User: The target is a cysteine-rich CPCC domain-containing protein from Bacillota.

Target sequence: MKYPCPCCGYLTMPVPAAEAIAYICPVCLWENDVFIKSADEPSDENHGMSLNEGRENYNRFGAVHKYELLVPRAPLKEEIPPKSGEFEED

Starting antibody Fv, numbered sequentially along each chain: VH: QVQLVESGGGSVQPGRSLRLSCEASGFTLSKDLMHWVRQPPGKGLEWVSSIYGSSSTAAYADSVKGRFTISRDNARNSLYLQMNSLRLEDTAFYYCAKAPSKEKSSGFRIDYWGQGTLVTVSS VL: QSVLTQPPSASGTPGQRVTISCSGSSSIIGILYVYWYQQLPGTAPKLLIYRDNNRPSGVPDRFSGSRSGTSASLAISGLRSEDEADYYCAAKNVFGVPQQVFGTGTKVTVL

Predicted complex (target, then binder):
């Protein structure tokens, strides 16, 4: 079972976000920070960026930072959350 | 006071197995990211494996995949490394190591190390 | 496998400043934090610097870390005989479950 990334919402995380110490989402590049208490709090693990800033950057640029050195990947089919809780055939 | 004490090292022939143990005290193991790191005598540090506290997910170095298994026992507050099909290149000091818990400063860092247990693989 | 490269050795006399470089692929150093570990002879490693330039409690301020582009550095100012040790930089895998990448190691000798 995979869990949603707090930043991009895709099911990329192997454990819940509260437990995913140091995990970097391959889709949005957000480094999970278990210490932040709100979406507007600066994240030390993300160089002072807040979760809301990361979400905005992902929506605008396809990643939380414009890293010339890293290319995020698209979400896998199984990482896209289901609408009804059950998968339908293609 | 966080303490990590490794045991189970020894001398074995290639192809044999060993099980390393790491007894933890001063924290609840089930909430932490735990590691095994090894160091061949006179050489550098090499990450071996990590496990999240929920025990559903572990990662392994390519050099040990399929041969080594990391696990934990919450009742004994202990971390284990099962090492099968041992090779000469597995000879090293093996360290049990801990990242910070959620209740402290987060991030990927290894604050606490055991003293290591020596595994020698020789024919 | 990704490699963090360090000079094999560095030396200085007491009171001098010694710097140790750590370089790697741009996918490691250019984005991810660098950590530094000190290993005194015959002992386990000890965390010296985290997140590029932060010191844990109990680490003297004569140890400092910095990062620029694809390179990181550890500086030891006011070199003392007890600083004679092996030093390792480290970073994690860029994606997924954290996997540690250690540098090749630098032996510091105090003359």
């Amino acid at each position: 079972m995979k869990y949603p990334c707090p930043c991009c919402g895709y099911l990329t995380m192997p454990v819940p976000a509260a437990e995913a110490i140091a995990y970097i989402c391959p889709v949005c590049l957000w480094e999970n920070d278990v210490f932040i208490k709100s979406a507007d709090e600066p994240s030390d693990e993300n160089h002072g960026m807040s979760l809301n800033e990361g979400r905005e950057n992902y929506n605008r640029f396809g990643a939380v930072h414009k890293y010339e050195l890293l290319v995020p990947r698209a979400p896998l089919k199984e990482e896209i959350p289901p609408k009804s809780g059950e998968f339908e055939e293609d | 006071q966080v303490q990590l004490v490794e045991s189970g090292g020894g001398s074995v022939q290639p192809g044999r197995s060993l099980r390393l143990s790491c007894e933890a005290s001063g924290f609840t193991l089930s909430k932490d990211l735990m590691h095994w790191v090894r160091q061949p005598p006179g050489k550098g540090l090499e990450w071996v494996s990590s496990i999240y506290g929920s025990s559903s997910t572990a990662a392994y170095a390519d050099s040990v995949k399929g041969r080594f298994t990391i696990s934990r026992d919450n009742a004994r507050n202990s971390l284990y490394l099962q090492m099968n099909s041992l090779r000469l290149e597995d000879t090293a000091f093996y360290y049990c190591a801990k990242a910070p818990s959620k209740e402290k400063s987060s991030g990927f860092r290894i604050d606490y190390w055991g003293q290591g247990t020596l595994v020698t693989v020789s024919s | 496998q990704s490699v963090l490269t360090q000079p094999p050795s560095a030396s200085g006399t007491p009171g001098q400043r010694v710097t140790i470089s750590c370089s790697g692929s741009s996918s490691i150093i250019g984005i991810l934090y660098v950590y530094w570990y000190q290993q005194l002879p015959g002992t386990a490693p000890k965390l010296l610097i985290y997140r590029d330039n932060n010191r844990p409690s109990g680490v003297p301020d004569r140890f400092s870390g910095s990062r620029s582009g694809t390179s990181a550095s550890l500086a030891i100012s006011g070199l003392r005989s007890e600083d004679e040790a092996d030093y390792y930089c480290a970073a994690k895998n860029v994606f997924g479950v954290p996997q540690q990448v250690f540098g090749t190691g630098t032996k510091v000798t105090v003359l």

All structures and binding changes here are computed predictions, not measurements.

The first round pairs heavy G107S with light F95V. What happens?

Reply: Predicted binding is essentially unchanged. In CDR-L3, light F95 rests against target P26, L29 and L70, while the smaller valine keeps P26 and trades the others for I24. Heavy 107, in CDR-H3, only grazes the target either way. The starting design remains the baseline.

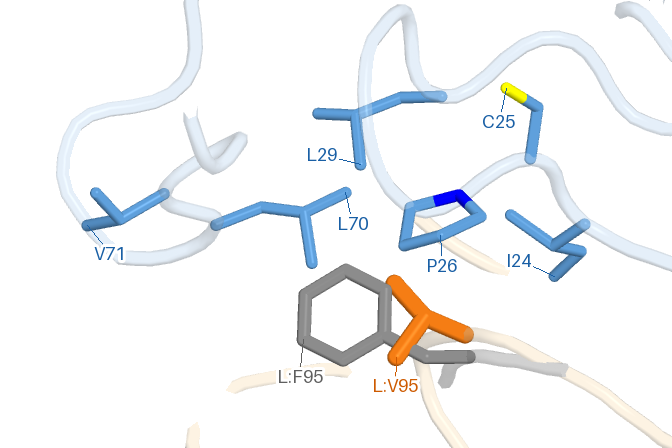
Light F95V with target I24, P26, L29 and L70, showing the old side chain in gray, the new in orange and the target in blue. In every panel, a dashed line is a polar contact in that particular model; a bond that most other predictions lack is treated as absent in the text.

User: What about heavy Y52L with light F95M?

Reply: Predicted affinity stays about level, so neither is kept. In CDR-H2, leucine preserves the tyrosine's packing on target V15, A20 and I21 and adds Y23, but has no hydroxyl to bond with the I21 backbone. Light M95 holds only target P26. Elsewhere, heavy K31 gains target E19, and light I31 loses its backbone hydrogen bond to target H47.

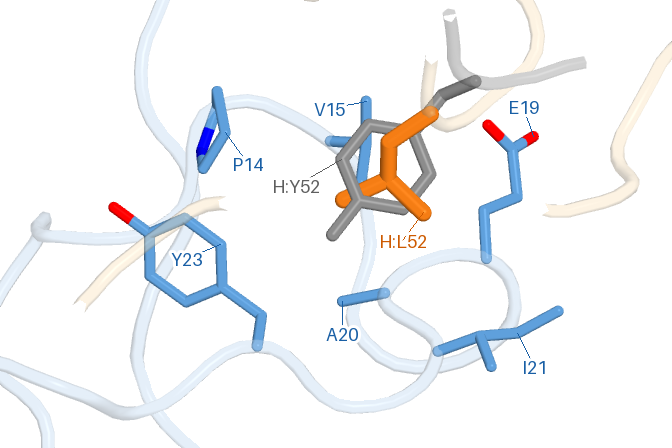
Heavy Y52L with target V15, A20, I21 and Y23.

User: And light K92R alone?

Reply: Predicted binding is improved, and this becomes the baseline. Both CDR-L3 residues hydrogen-bond to the target's A22 backbone and lie against I24. The salt bridge to target E31 disappears, as do heavy F108's packing on target A22 and light I31's bond to target H47, so the contacts do not explain the gain.

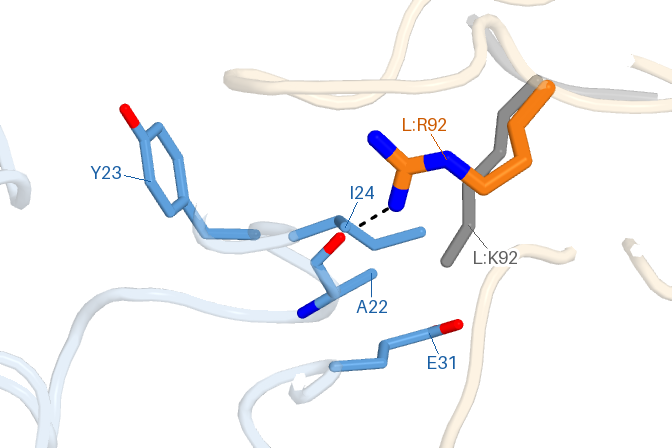
Light K92R with target A22, I24 and E31.

User: How does light R92K fare alongside light F95Y?

Reply: The modelled interaction gets weaker, and the baseline stands. Lysine restores the salt bridge to target E31. Tyrosine keeps the ring contacts with target P26, L29 and L70 and adds a hydrogen bond to the V71 backbone. Given the previous round, losing arginine is the likely cost.

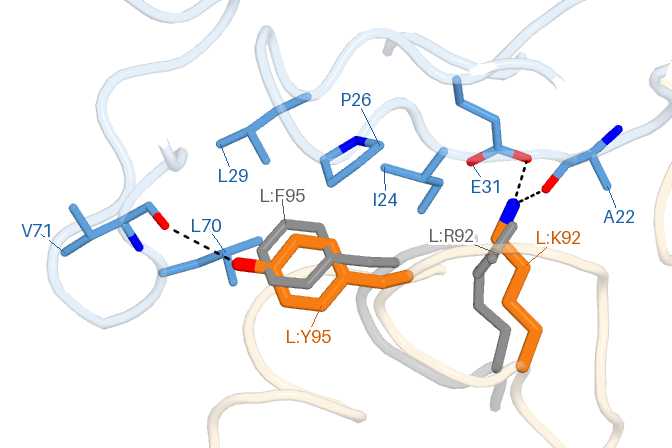
Light F95Y and R92K with target A22, P26, E31 and V71.

User: What follows from heavy L33T and light G96H?

Reply: Predicted affinity falls sharply, and both are dropped. Threonine in CDR-H1 loses leucine's hydrophobic contact with target I21, and histidine in CDR-L3 loses glycine's backbone-to-backbone hydrogen bond with target I24. The binder shifts, and heavy Y52 loses much of its hold. Either replacement could be responsible.

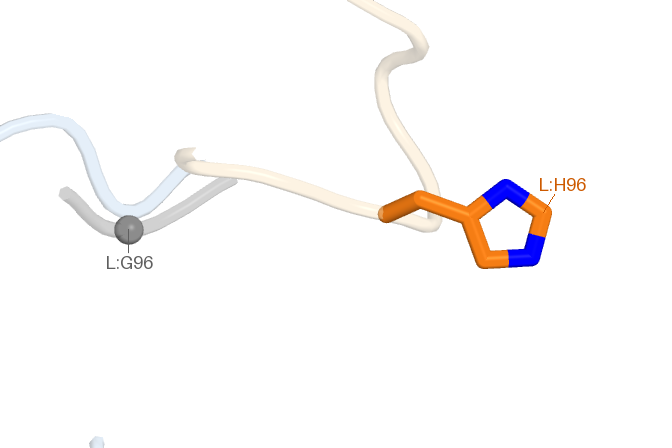
Light G96H, with the old binder laid onto the new pose and no target residue close enough to draw.

User: Suppose heavy A99T comes with light F95Y?

Reply: Predicted affinity rises, and both join the baseline. Light Y95 still covers target P26 and L29, exchanges L70 for V71, and hydrogen-bonds to the V71 backbone. Heavy T99, in CDR-H3, brushes target I21, where alanine has no lasting contact. Light I31 regains its bond to target H47, while heavy S106 loses its bond to target D33. The tyrosine hydroxyl plausibly helps, but its effect is not isolated.

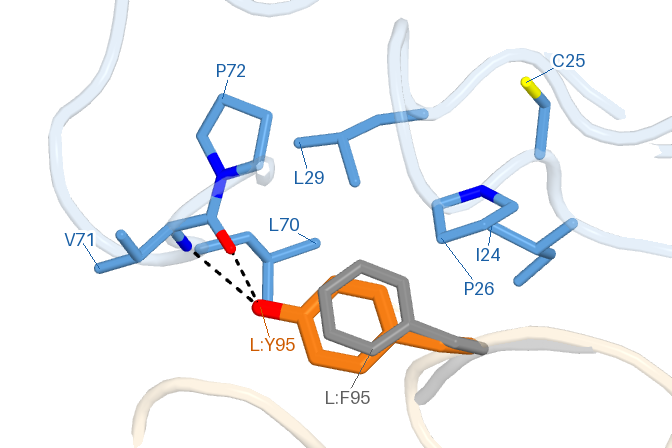
Light F95Y with target P26, L29, L70 and V71.

User: What does light N93W do?

Reply: It reduces predicted binding and is set aside. This CDR-L3 asparagine lightly touches target I24, whereas tryptophan finds no stable partner. Other residues gain packing, so the contacts leave the decline unexplained, although the loop may accommodate such bulk poorly.

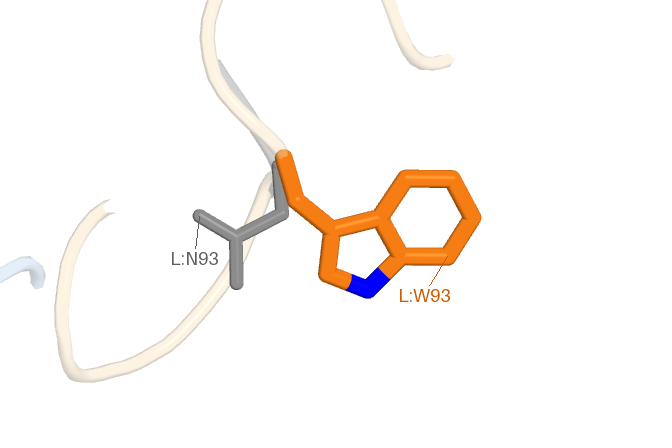
Light N93W, with no target residue close enough to draw.

User: How about light I31S with light P98F?

Reply: The modelled interaction gets much weaker, so the baseline stays. In CDR-L1, light I31 packs against target H65, L69 and L70 and bonds to H47, while small, polar serine only skims H47 and L70. In CDR-L3, phenylalanine loses proline's contact with target A22. Heavy L33 also leaves target I21. The combined loss of packing probably matters.

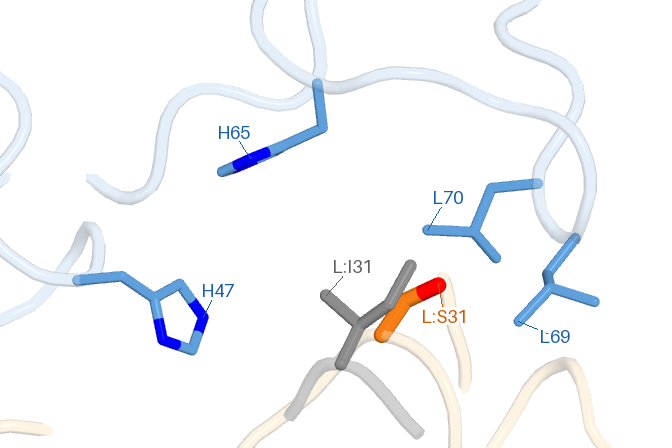
Light I31S with target H47, H65, L69 and L70.

User: And heavy E103D?

Reply: Predicted binding hardly moves, and the replacement is not kept. Either acidic side chain in CDR-H3 only grazes target F35, suggesting that length matters little here.

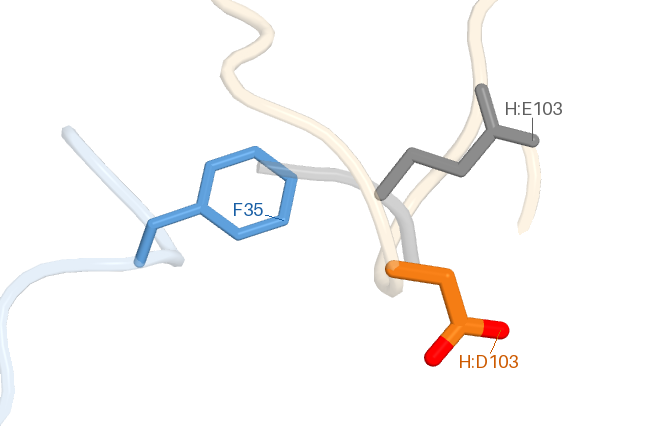
Heavy E103D with target F35.

User: What comes of heavy S101T plus light S27L?

Reply: The modelled interaction is about as strong as before, so neither carries forward. Both serines are marginal contacts. Threonine in CDR-H3 settles against target I21, and leucine in CDR-L1 against target L69 and L70, but this extra nonpolar packing brings no evident benefit.

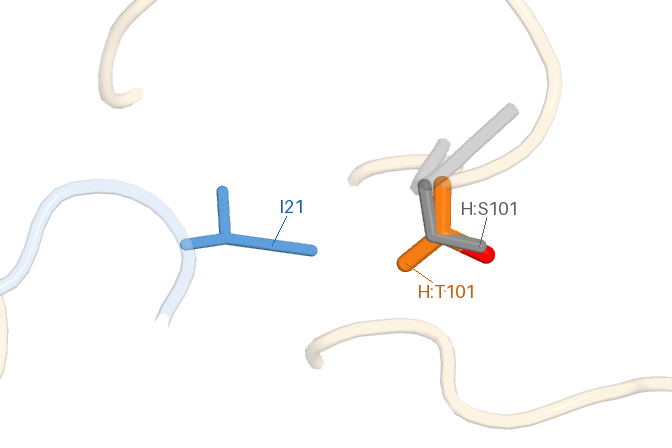
Heavy S101T with target I21.

User: What about light G96L by itself?

Reply: Predicted affinity falls, and glycine stays. The backbone bond to target I24 vanishes, as it does with histidine. Packing on target I21, L29 and A22 by heavy L33, light Y95 and light P98, respectively, also goes, despite new CDR-H3 contacts. Having no side chain probably lets glycine bring the backbones together.

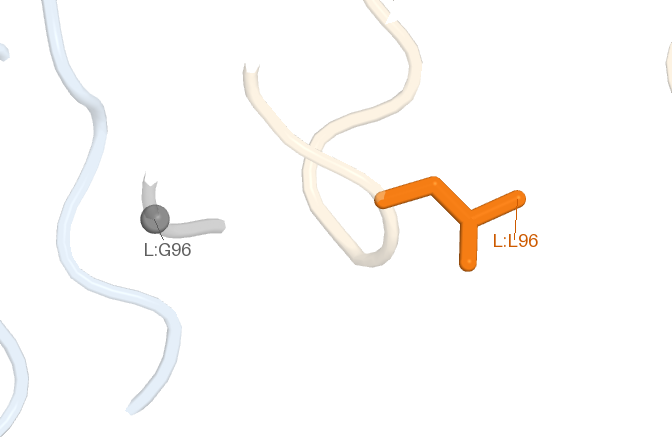
Light G96L, with the old binder laid onto the new pose and no target residue near enough to show.

User: This round combines heavy K104Y and light I31L. What is the result?

Reply: Predicted affinity is roughly unchanged, and the baseline holds. Heavy 104, in CDR-H3, remains at the fringe near target F35. Light L31 gives up isoleucine's contacts for target Y67, and heavy S106 regains its bond to target D33. Another hydrophobic residue thus seems tolerable at light 31.

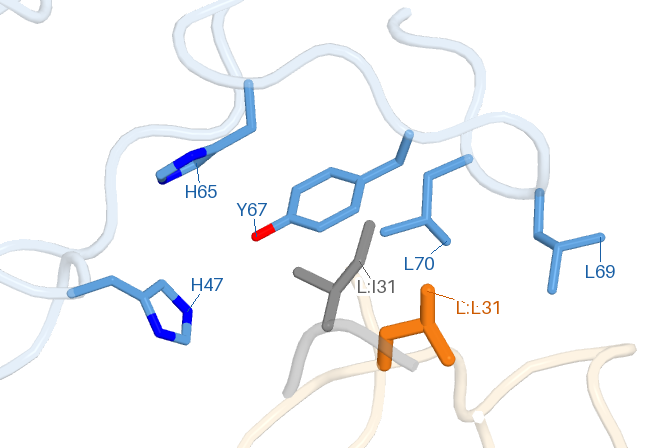
Light I31L with target H47, Y67, L69 and L70.

User: And heavy K31R with light R92F?

Reply: Predicted binding is greatly reduced, so both are discarded. Heavy 31, in CDR-H1, just brushes target I21 either way. Light F92 lies against target Y23 and I24, but its ring cannot donate arginine's hydrogen bond to the A22 backbone. Other losses include light R51's salt bridge to target D44. The light replacement is the likelier cause, though it is not tested alone.

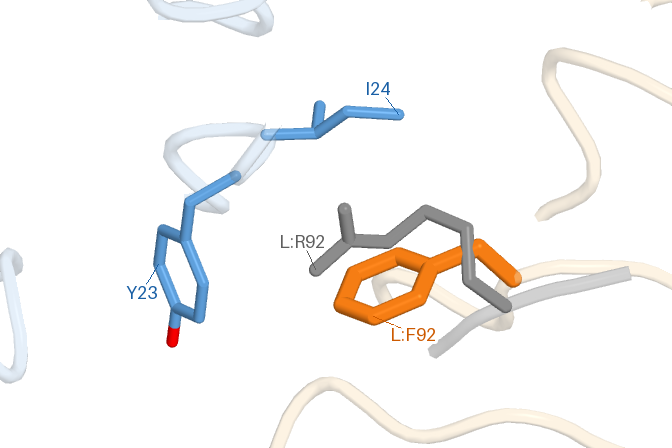
Light R92F with target Y23 and I24, the old binder laid onto the new pose.

User: What happens with heavy S106G?

Reply: There is little change in predicted binding, and serine stays. Its contact with target F35 gives way to a hydrogen bond from the glycine backbone to target E45, possibly an even trade for CDR-H3.

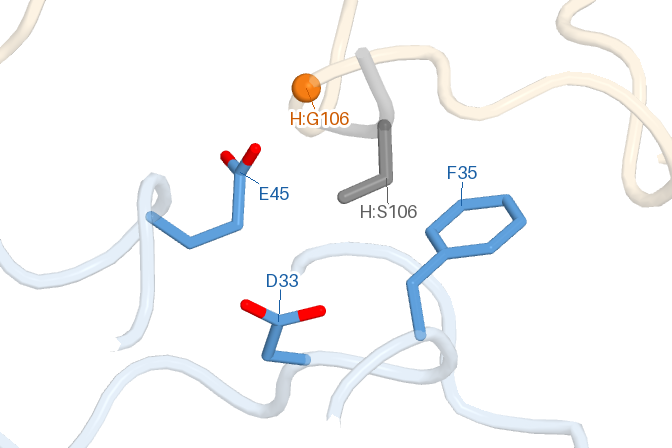
Heavy S106G with target D33, F35 and E45.

User: How does heavy L33I fare?

Reply: The modelled interaction weakens, so leucine is retained. Both isomers pack against target I21, and CDR-H3 even gains contacts, so lost contacts are not the explanation. Branching nearer the backbone may fit less well.

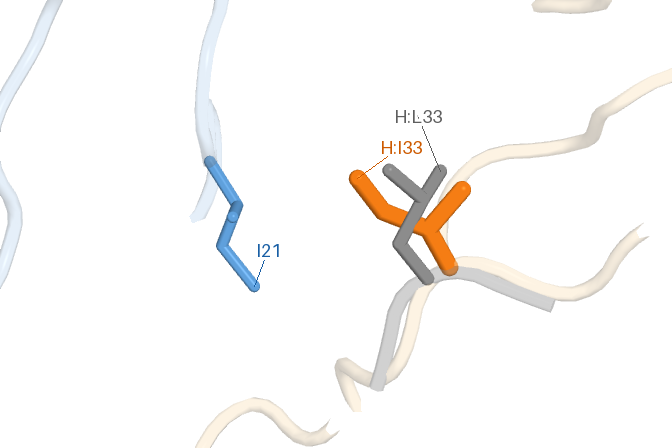
Heavy L33I with target I21.

User: What about light R92K together with light P98F?

Reply: Predicted affinity falls steeply, and neither is adopted. Lysine recovers the salt bridge to target E31, and phenylalanine reaches target A22 as proline does. However, light G96 loses its backbone bond to target I24 and light Y95 leaves target L29, suggesting a disturbed CDR-L3.

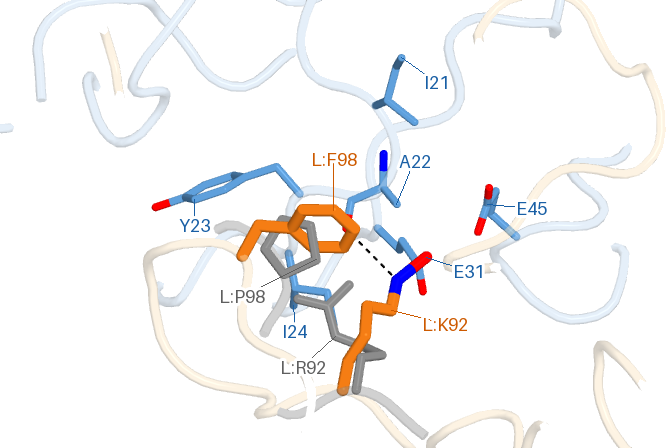
Light R92K and P98F with target A22, I24 and E31.

User: And light L32M with light P98F?

Reply: Predicted binding is reduced, leaving the baseline in place. Methionine in CDR-L1 sits more fully against target I24 than leucine does, but light F98 loses target A22, and light I31 its bond to target H47. Every pairing with light P98F fares worse, hinting that proline's rigid ring supports the loop.

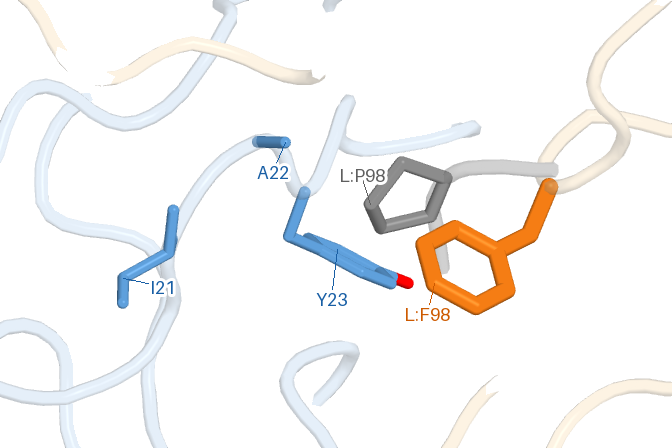
Light P98F with target I21, A22 and Y23.

User: What do heavy K104S and heavy F108N give?

Reply: The modelled interaction gets stronger, and both enter the baseline. These CDR-H3 positions touch the target only faintly. Heavy 104 stays near target F35 and leaves D44, while heavy 108 stays near target A22 and approaches E45. Smaller, neutral polar residues may suit this edge, but the contacts neither explain the gain nor single out a replacement.

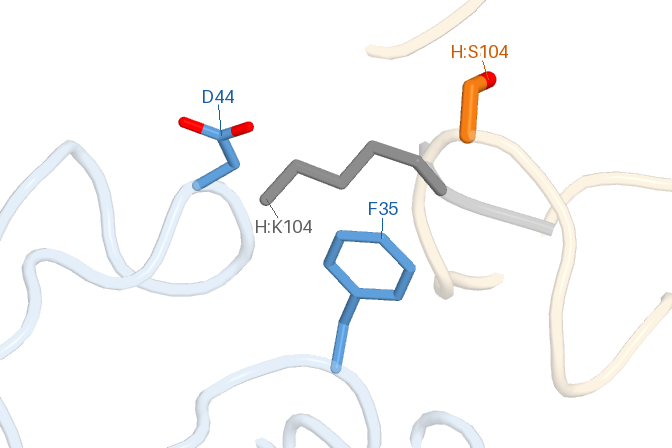
Heavy K104S with target F35 and D44.

User: Which design is best overall, and what does this target want from a binder?

Reply: The best carries light K92R and F95Y with heavy A99T, K104S and F108N. Its predicted binding is greatly improved over the start, and its interface is modelled with confidence.

Final sequence: VH: QVQLVESGGGSVQPGRSLRLSCEASGFTLSKDLMHWVRQPPGKGLEWVSSIYGSSSTAAYADSVKGRFTISRDNARNSLYLQMNSLRLEDTAFYYCAKTPSKESSSGNRIDYWGQGTLVTVSS VL: QSVLTQPPSASGTPGQRVTISCSGSSSIIGILYVYWYQQLPGTAPKLLIYRDNNRPSGVPDRFSGSRSGTSASLAISGLRSEDEADYYCAARNVYGVPQQVFGTGTKVTVL

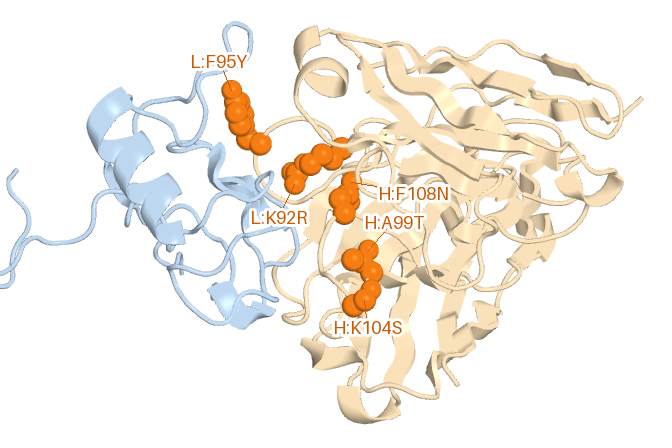
The final complex, with the target pale blue, the binder pale orange and side chains that differ from the start as orange spheres.

The predictions favor a CDR-L3 that hydrogen-bonds to the target's backbone: arginine at light 92 for target A22, glycine at light 96 for target I24, and probably tyrosine at light 95 for target V71, with its ring against P26, L29 and L70. Proline appears preferred at light 98, beside target A22.

Around that loop, they favor leucine at heavy 33 against target I21 and a hydrophobic residue at light 31 near target Y67, L69 and L70. Heavy Y52 covers target V15, A20, I21 and Y23, where leucine also seems tolerated. Light Y33 and R51 supply hydrogen bonds and salt bridges around target D44, E45 and H47, though neither is varied. Small polar residues at heavy 104 and 108 are favored as a pair.

The predictions argue against large side chains at light 96, tryptophan at light 93 and isoleucine at heavy 33. Paired replacements also cast doubt on phenylalanine at light 92 or 98, serine at light 31 and threonine at heavy 33. Preserving loop shape and backbone hydrogen bonds appears to matter more than adding packing or a salt bridge.